# Mutating a nanobody against a SnoaL-like domain-containing protein

Target, a SnoaL-like domain-containing protein from Sphingomonadaceae: MALEWVADFFRDADTVKIDNLAKWFADDIDLRFANNPAIRDKQTAVEVMGGFYSSIAGMKHEPVHMYAAGDDDTASQYAIVTYTRHDGRDVPLPVSSLLHRNAAGQLDKLWIYIDIAPLYAEATA

Starting nanobody, numbered sequentially along the chain: QVQLVESGGALVQPGGSLRLSCAASGFTVSFWQMRWYRQAPGKEREWVAGMLGFFGVISYEDSVKGRFTISRDDARNTVYLQMNSLKPEDTAVYYCNVEKGSDYWGQGTQVTVSS

Backbone model:
């Protein structure tokens, strides 16, 4: 089943260290984040995710549902992801991700569906 | 190589307007936290405004809200600070900043608000 490599990927993603994330990306990755236009090259995808990582202090995926296709290379995960803001506040959000890995074990598809607005809302004070 | 070049600083009268530009190279402004800071003589550098453009994030320091607007032009890889209703207390050197592994700064541009 695809669950082990998906869990490994999200464990690496939760380190919030761009090198731990970028090692998963194929050169031709199709990265989609929320409603933004698709990004179809690794260098740009790494830059975008590096910028996202710089905007948060922490991230923790807690999977709720995981589904794999019969070949174990296509998976989806619905998770509650707790983001920690630089002001220390935790923001749990529902996140749906679609993943595909190529023959080399690298992601050529990472589609992240999220409503990110609550993460950047002004502080409660 | 990351480079930031500010421009547009000038002497203006109170109540006037001015637009600052920060031309960036070596990275894509929309993907990183871009910030404006300012430093008045004898004071510490203080944050003014910030933008994480790709993700739709914009924020301002309280004293400039409603008067200053941060924006970007992705085609020119440039960030702007539109400053309206300028006050003498806005007099400072204004710096563009990006946090990309470490902080990068431009040379600064002088804004003077005086009668």

All structures and binding effects described here are computed, not measured.

## Round 1: F55N

Phe55 in the nanobody's CDR2 rests against target Phe33 and Phe52. Replacing it with asparagine gives a large predicted loss, and the starting design remains the reference. The mutant cannot be placed reliably on the target, probably because a small polar amide is a poor substitute for a ring among aromatic neighbors.

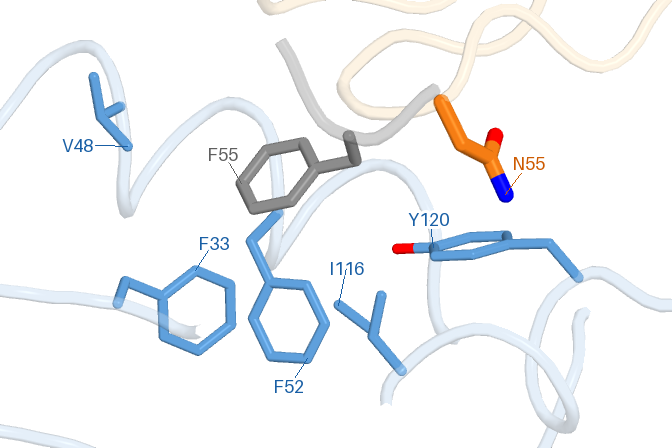
F55N near target Phe33, Phe52 and Tyr120, with the old side chain in gray, the new one in orange and target residues in blue. Throughout, dashed lines are the polar contacts of just the one model drawn; only those that persist from model to model count as bonds in the text.

## Round 2: W32F

Trp32 in CDR1 hydrogen-bonds to target Glu47 and lies along the helix at Glu47, Gly50 and Gly51. With phenylalanine here, the modelled interaction gets weaker. The new ring still touches Glu47 and Gly51, but it has no donor to replace the indole NH, and the missing hydrogen bond likely contributes to the loss.

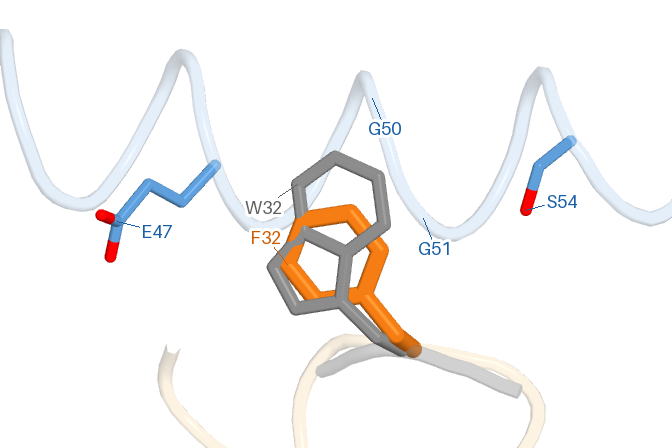
W32F beside target Glu47, Gly50, Gly51 and Ser54.

## Round 3: F31Y

This mutation adds a hydroxyl to CDR1 Phe31, which sits against target Thr44, Glu47 and Val48. Predicted binding is essentially unchanged, so the reference keeps phenylalanine. Tyrosine covers the same residues, suggesting that the ring does the work and the hydroxyl adds little.

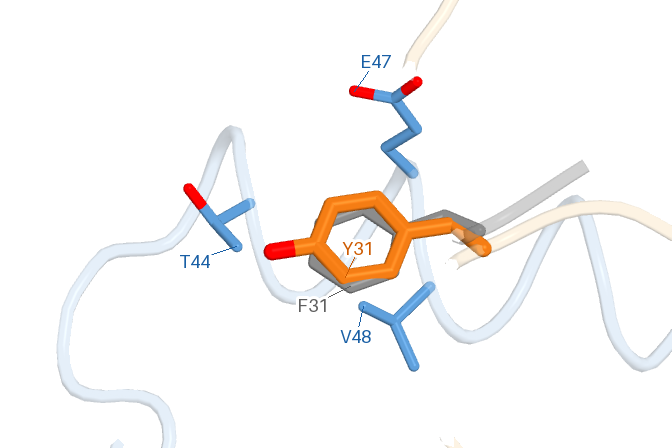
F31Y with target Thr44, Glu47 and Val48.

## Round 4: W32N

Nanobody Trp32, which bonds to target Glu47 and covers Gly50 and Gly51, becomes the much smaller asparagine. The mutant performs about as well as the reference in silico and is not adopted. Asn32 gives up the packing but keeps the hydrogen bond. Taken with W32F, this suggests that a well-placed donor matters more here than a large surface.

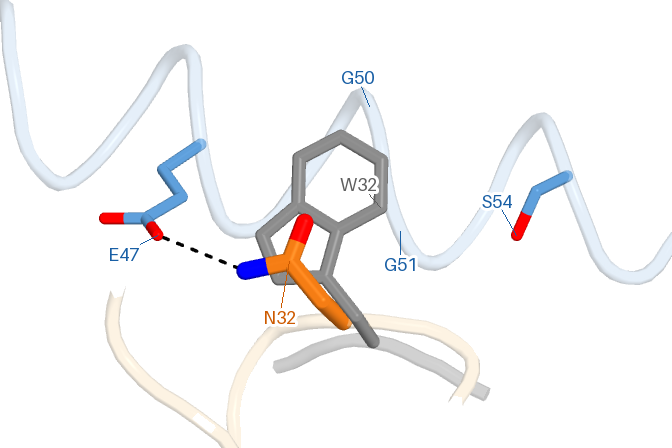
W32N alongside target Glu47, Gly50, Gly51 and Ser54.

## Round 5: W32T

Threonine now takes the place of nanobody Trp32 opposite target Glu47, Gly50 and Gly51. The change is disfavored by the calculation. Thr32 only grazes Gly51 and is probably too short to reach Glu47. Nanobody Thr28 also loses its backbone hydrogen bond to that glutamate, and a new contact between nanobody Leu52 and target Gly51 apparently does not compensate.

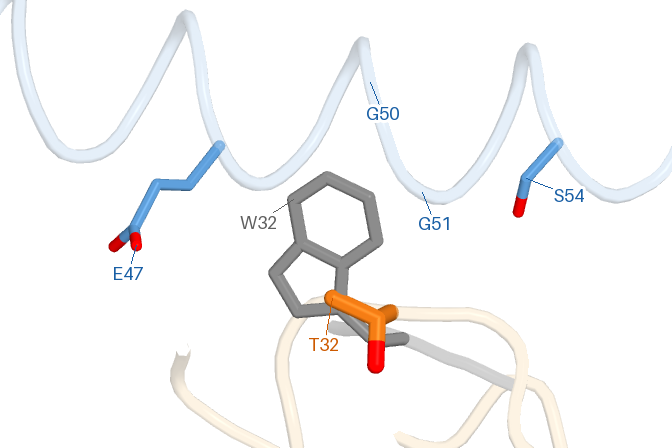
W32T opposite target Glu47, Gly50, Gly51 and Ser54.

## Round 6: G53A

Gly53 in CDR2, which has no consistent contact with the target, becomes alanine. The result is a predicted gain, and G53A joins the reference. Ala53 makes no lasting contact either, so the contacts do not explain the result. One possibility is that alanine, with less backbone freedom than glycine, steadies the loop carrying nanobody Phe54 and Phe55.

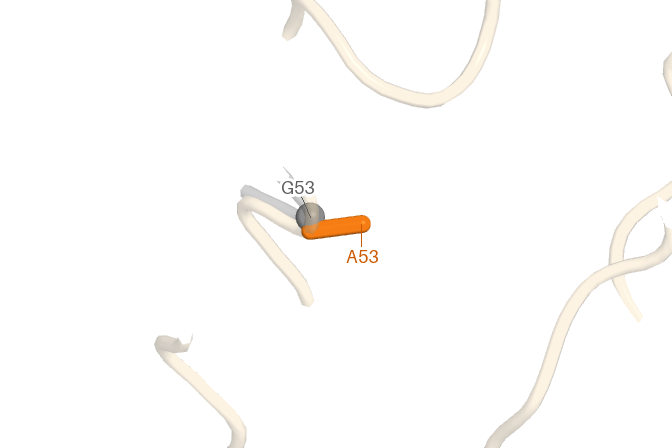
G53A, with no target residue near enough to be shown.

## Round 7: W32Y

In the G53A reference, nanobody Trp32 bonds to target Glu47 and lies across Glu47, Gly50, Gly51 and Ser54. Tyrosine in its place is predicted to impair binding severely.

Tyr32 still bonds to and touches Glu47, but the other contacts disappear, and nanobody Leu52 comes away from target Tyr120. Asparagine shed packing without a penalty, so that alone is an unlikely cause. Perhaps bonding through the tip of a long, rigid ring shifts the nanobody and disturbs CDR2.

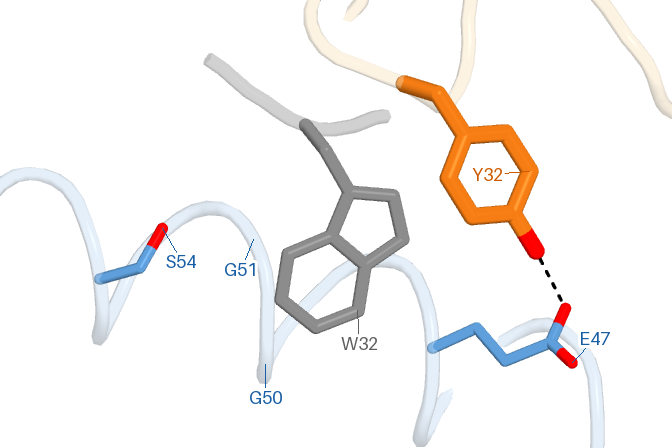
W32Y next to target Glu47, Gly50, Gly51 and Ser54.

## Round 8: S59E

Ser59 in CDR2, which just brushes target Glu122, becomes glutamate. The calculation finds no appreciable difference, and serine stays. Glu59 brings a negative charge close to that of Glu122, but water and side-chain flexibility may soften the repulsion.

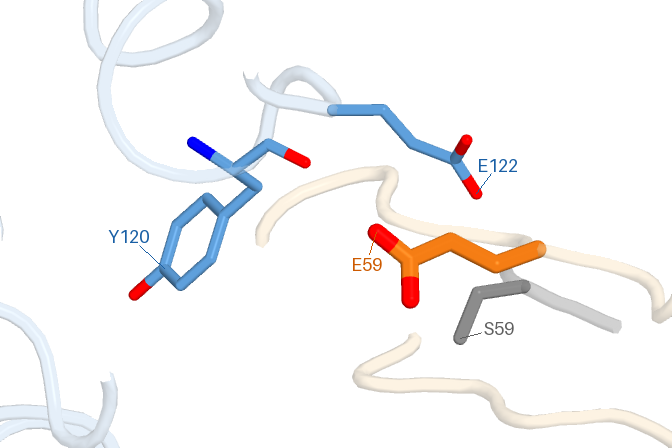
S59E near target Tyr120 and Glu122.

## Round 9: F54L

Phe54 in CDR2 nestles against target loop residues Asn36 and Ile39 and helix residue Val48. The leucine mutant underperforms in silico by a wide margin. Leu54 still touches Asn36 and Val48, and its backbone gains a hydrogen bond to Asn36, but it misses Ile39. Hydrophobicity alone seems insufficient at a site that may need the size and flat face of a ring.

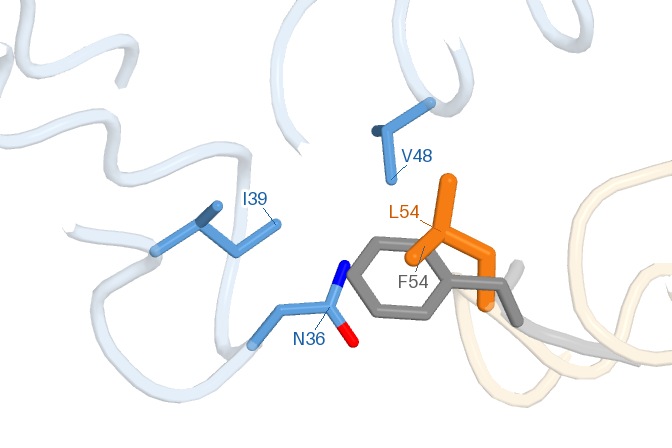
F54L among target Asn36, Ile39 and Val48.

## Round 10: F31E

Glutamate replaces nanobody Phe31, the ring covering target Thr44, Glu47 and Val48. The modelled interaction gets much weaker, and no dependable binding arrangement emerges. The mutation probably costs twice, removing nonpolar cover from Val48 and bringing a carboxylate toward Glu47.

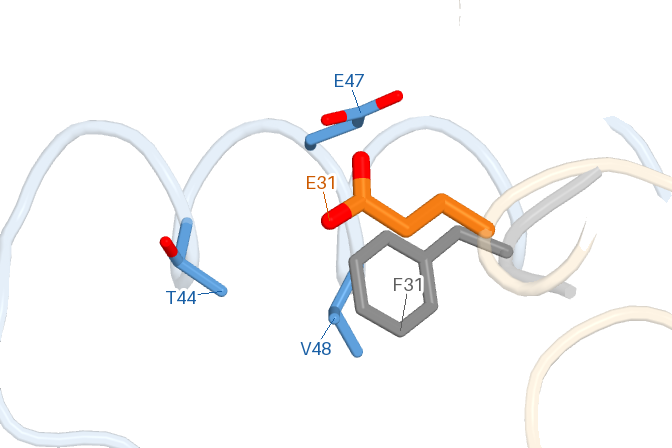
F31E superimposed on the reference's pose, with target Thr44, Glu47 and Val48.

## Round 11: F54Y

Nanobody Phe54, in contact with target Asn36, Ile39 and Val48, becomes tyrosine. This is predicted to improve binding, and the reference becomes G53A+F54Y.

Tyr54 keeps Asn36 and Val48, exchanges Ile39 for target Phe33, and bonds to Asn36 through its backbone. Next door, nanobody Phe55 gains contact with target Tyr120. Leucine also made the backbone bond and lost Ile39, so better aromatic packing is the likelier source of the gain. No hydrogen bond to the target is seen for the hydroxyl itself.

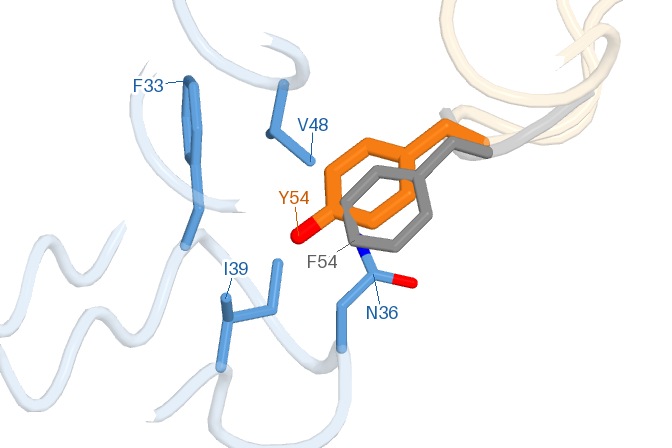
F54Y with target Phe33, Asn36, Ile39 and Val48.

## Round 12: F55Y

The same substitution is made at nanobody Phe55, now surrounded by target Phe33, Phe52, Ile116 and Tyr120. It produces a predicted loss. Tyr55 hydrogen-bonds to the backbone of target Val48 and keeps most of the packing, but loses Tyr120. The new bond may not repay the cost of fitting a hydroxyl into such nonpolar surroundings.

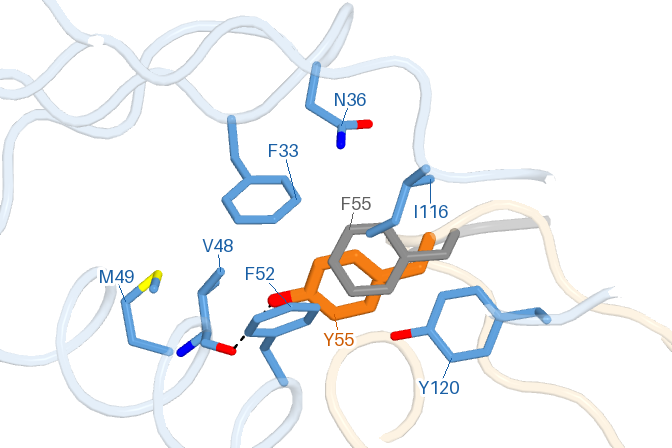
F55Y amid target residues including Phe33, Val48, Phe52, Ile116 and Tyr120.

## Round 13: T28P

In the current reference, CDR1 Thr28 hydrogen-bonds to target Glu47 through both backbone and side chain. Proline here is disfavored by the calculation. It only leans against Glu47, and nanobody Trp32 stops packing against that residue. The likely reason is that proline has neither a backbone NH nor a hydroxyl to offer the carboxylate.

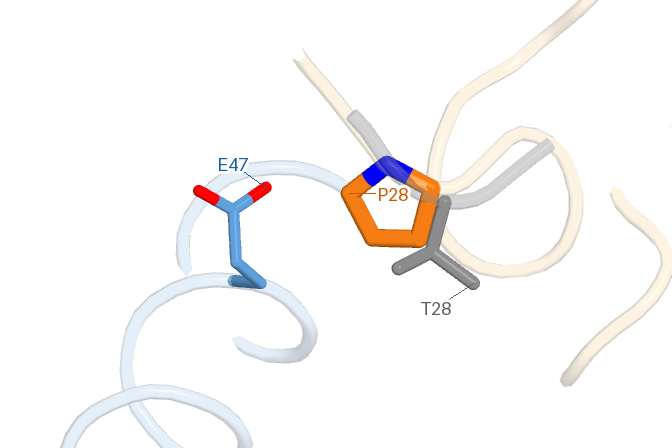
T28P beside target Glu47.

## Round 14: Y54A

Nanobody Tyr54 touches target Phe33, Asn36 and Val48, with a backbone hydrogen bond to Asn36. Trimming it to alanine brings a large predicted loss. The model no longer settles on a trustworthy complex, which fits the inference from leucine that this site needs a ring.

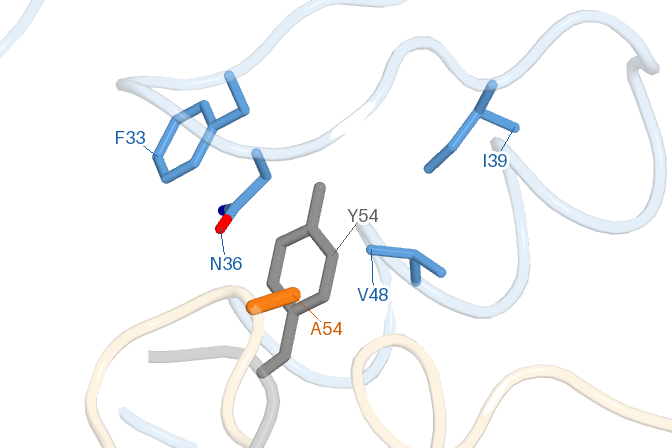
Y54A near target Phe33, Asn36, Ile39 and Val48.

## Round 15: T28Y

Tyrosine replaces nanobody Thr28, whose backbone and hydroxyl both bond to target Glu47. The mutant heavily underperforms the reference in silico. Tyr28 retains the backbone bond and rests against Glu47, but the side-chain bond is gone, and nanobody Phe55 loses target Tyr120. The bulky ring may shift the nanobody enough to affect CDR2.

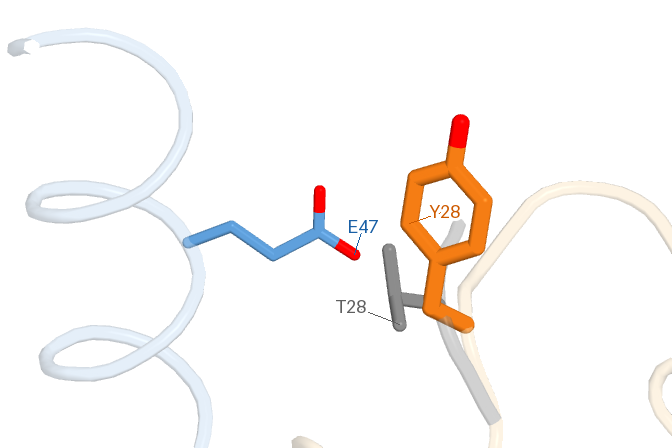
T28Y next to target Glu47.

## Round 16: L52Y

Leu52 in CDR2, which touches target Tyr120, becomes tyrosine. The modelled interaction gets stronger, and the mutation is kept.

Nanobody Tyr52 preserves the Tyr120 contact, reaches target Ser55 and hydrogen-bonds to the backbone of target Gly51 and Phe52. Nanobody Gln33 also comes to rest against target Ser55. Tyrosine probably suits this spot because its ring maintains the packing while its hydroxyl finds polar partners on the helix.

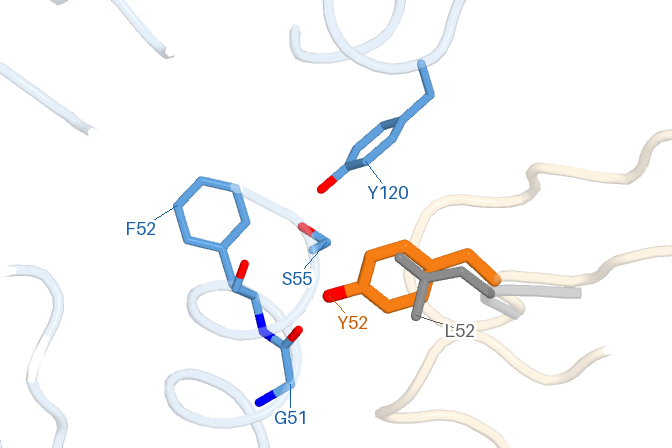
L52Y with target Gly51, Phe52, Ser55 and Tyr120.

## The final design

The best design is L52Y+G53A+F54Y. It shows a large predicted gain over the start, and its interface is modelled with confidence.

Final sequence: QVQLVESGGALVQPGGSLRLSCAASGFTVSFWQMRWYRQAPGKEREWVAGMYAYFGVISYEDSVKGRFTISRDDARNTVYLQMNSLKPEDTAVYYCNVEKGSDYWGQGTQVTVSS

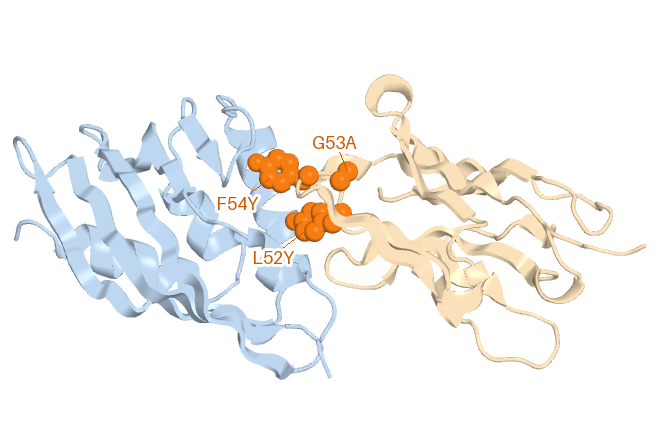
The whole final complex, with the target in pale blue, the nanobody in pale orange and the side chains that differ from the start as orange spheres.

## What this target wants from a binder

The predictions favor an aromatic cluster in CDR2. Nanobody position 55 does best with phenylalanine, set against target Phe33, Phe52, Ile116 and Tyr120. Nanobody position 54 calls for a ring, preferably tyrosine, against target Phe33, Asn36 and Val48. Tyrosine is also preferred at nanobody position 52, where it can bond to the target's helix backbone. Between these residues, alanine is favored over glycine at 53, possibly for loop stability.

In CDR1, the calculations favor an aromatic ring at 31 over target Thr44 and Val48, flanked by hydrogen-bond donors for target Glu47. Threonine serves at nanobody position 28 and tryptophan at 32, where asparagine does about as well in the starting design.

On the nanobody, the predictions argue against aliphatic residues at 54, added polarity at 55, a negative charge at 31, proline or tyrosine at 28, and phenylalanine, threonine or tyrosine at 32. Keeping or adding a hydrogen bond does not by itself secure a predicted gain, so check each one against what happens to the surrounding packing, especially at target Tyr120.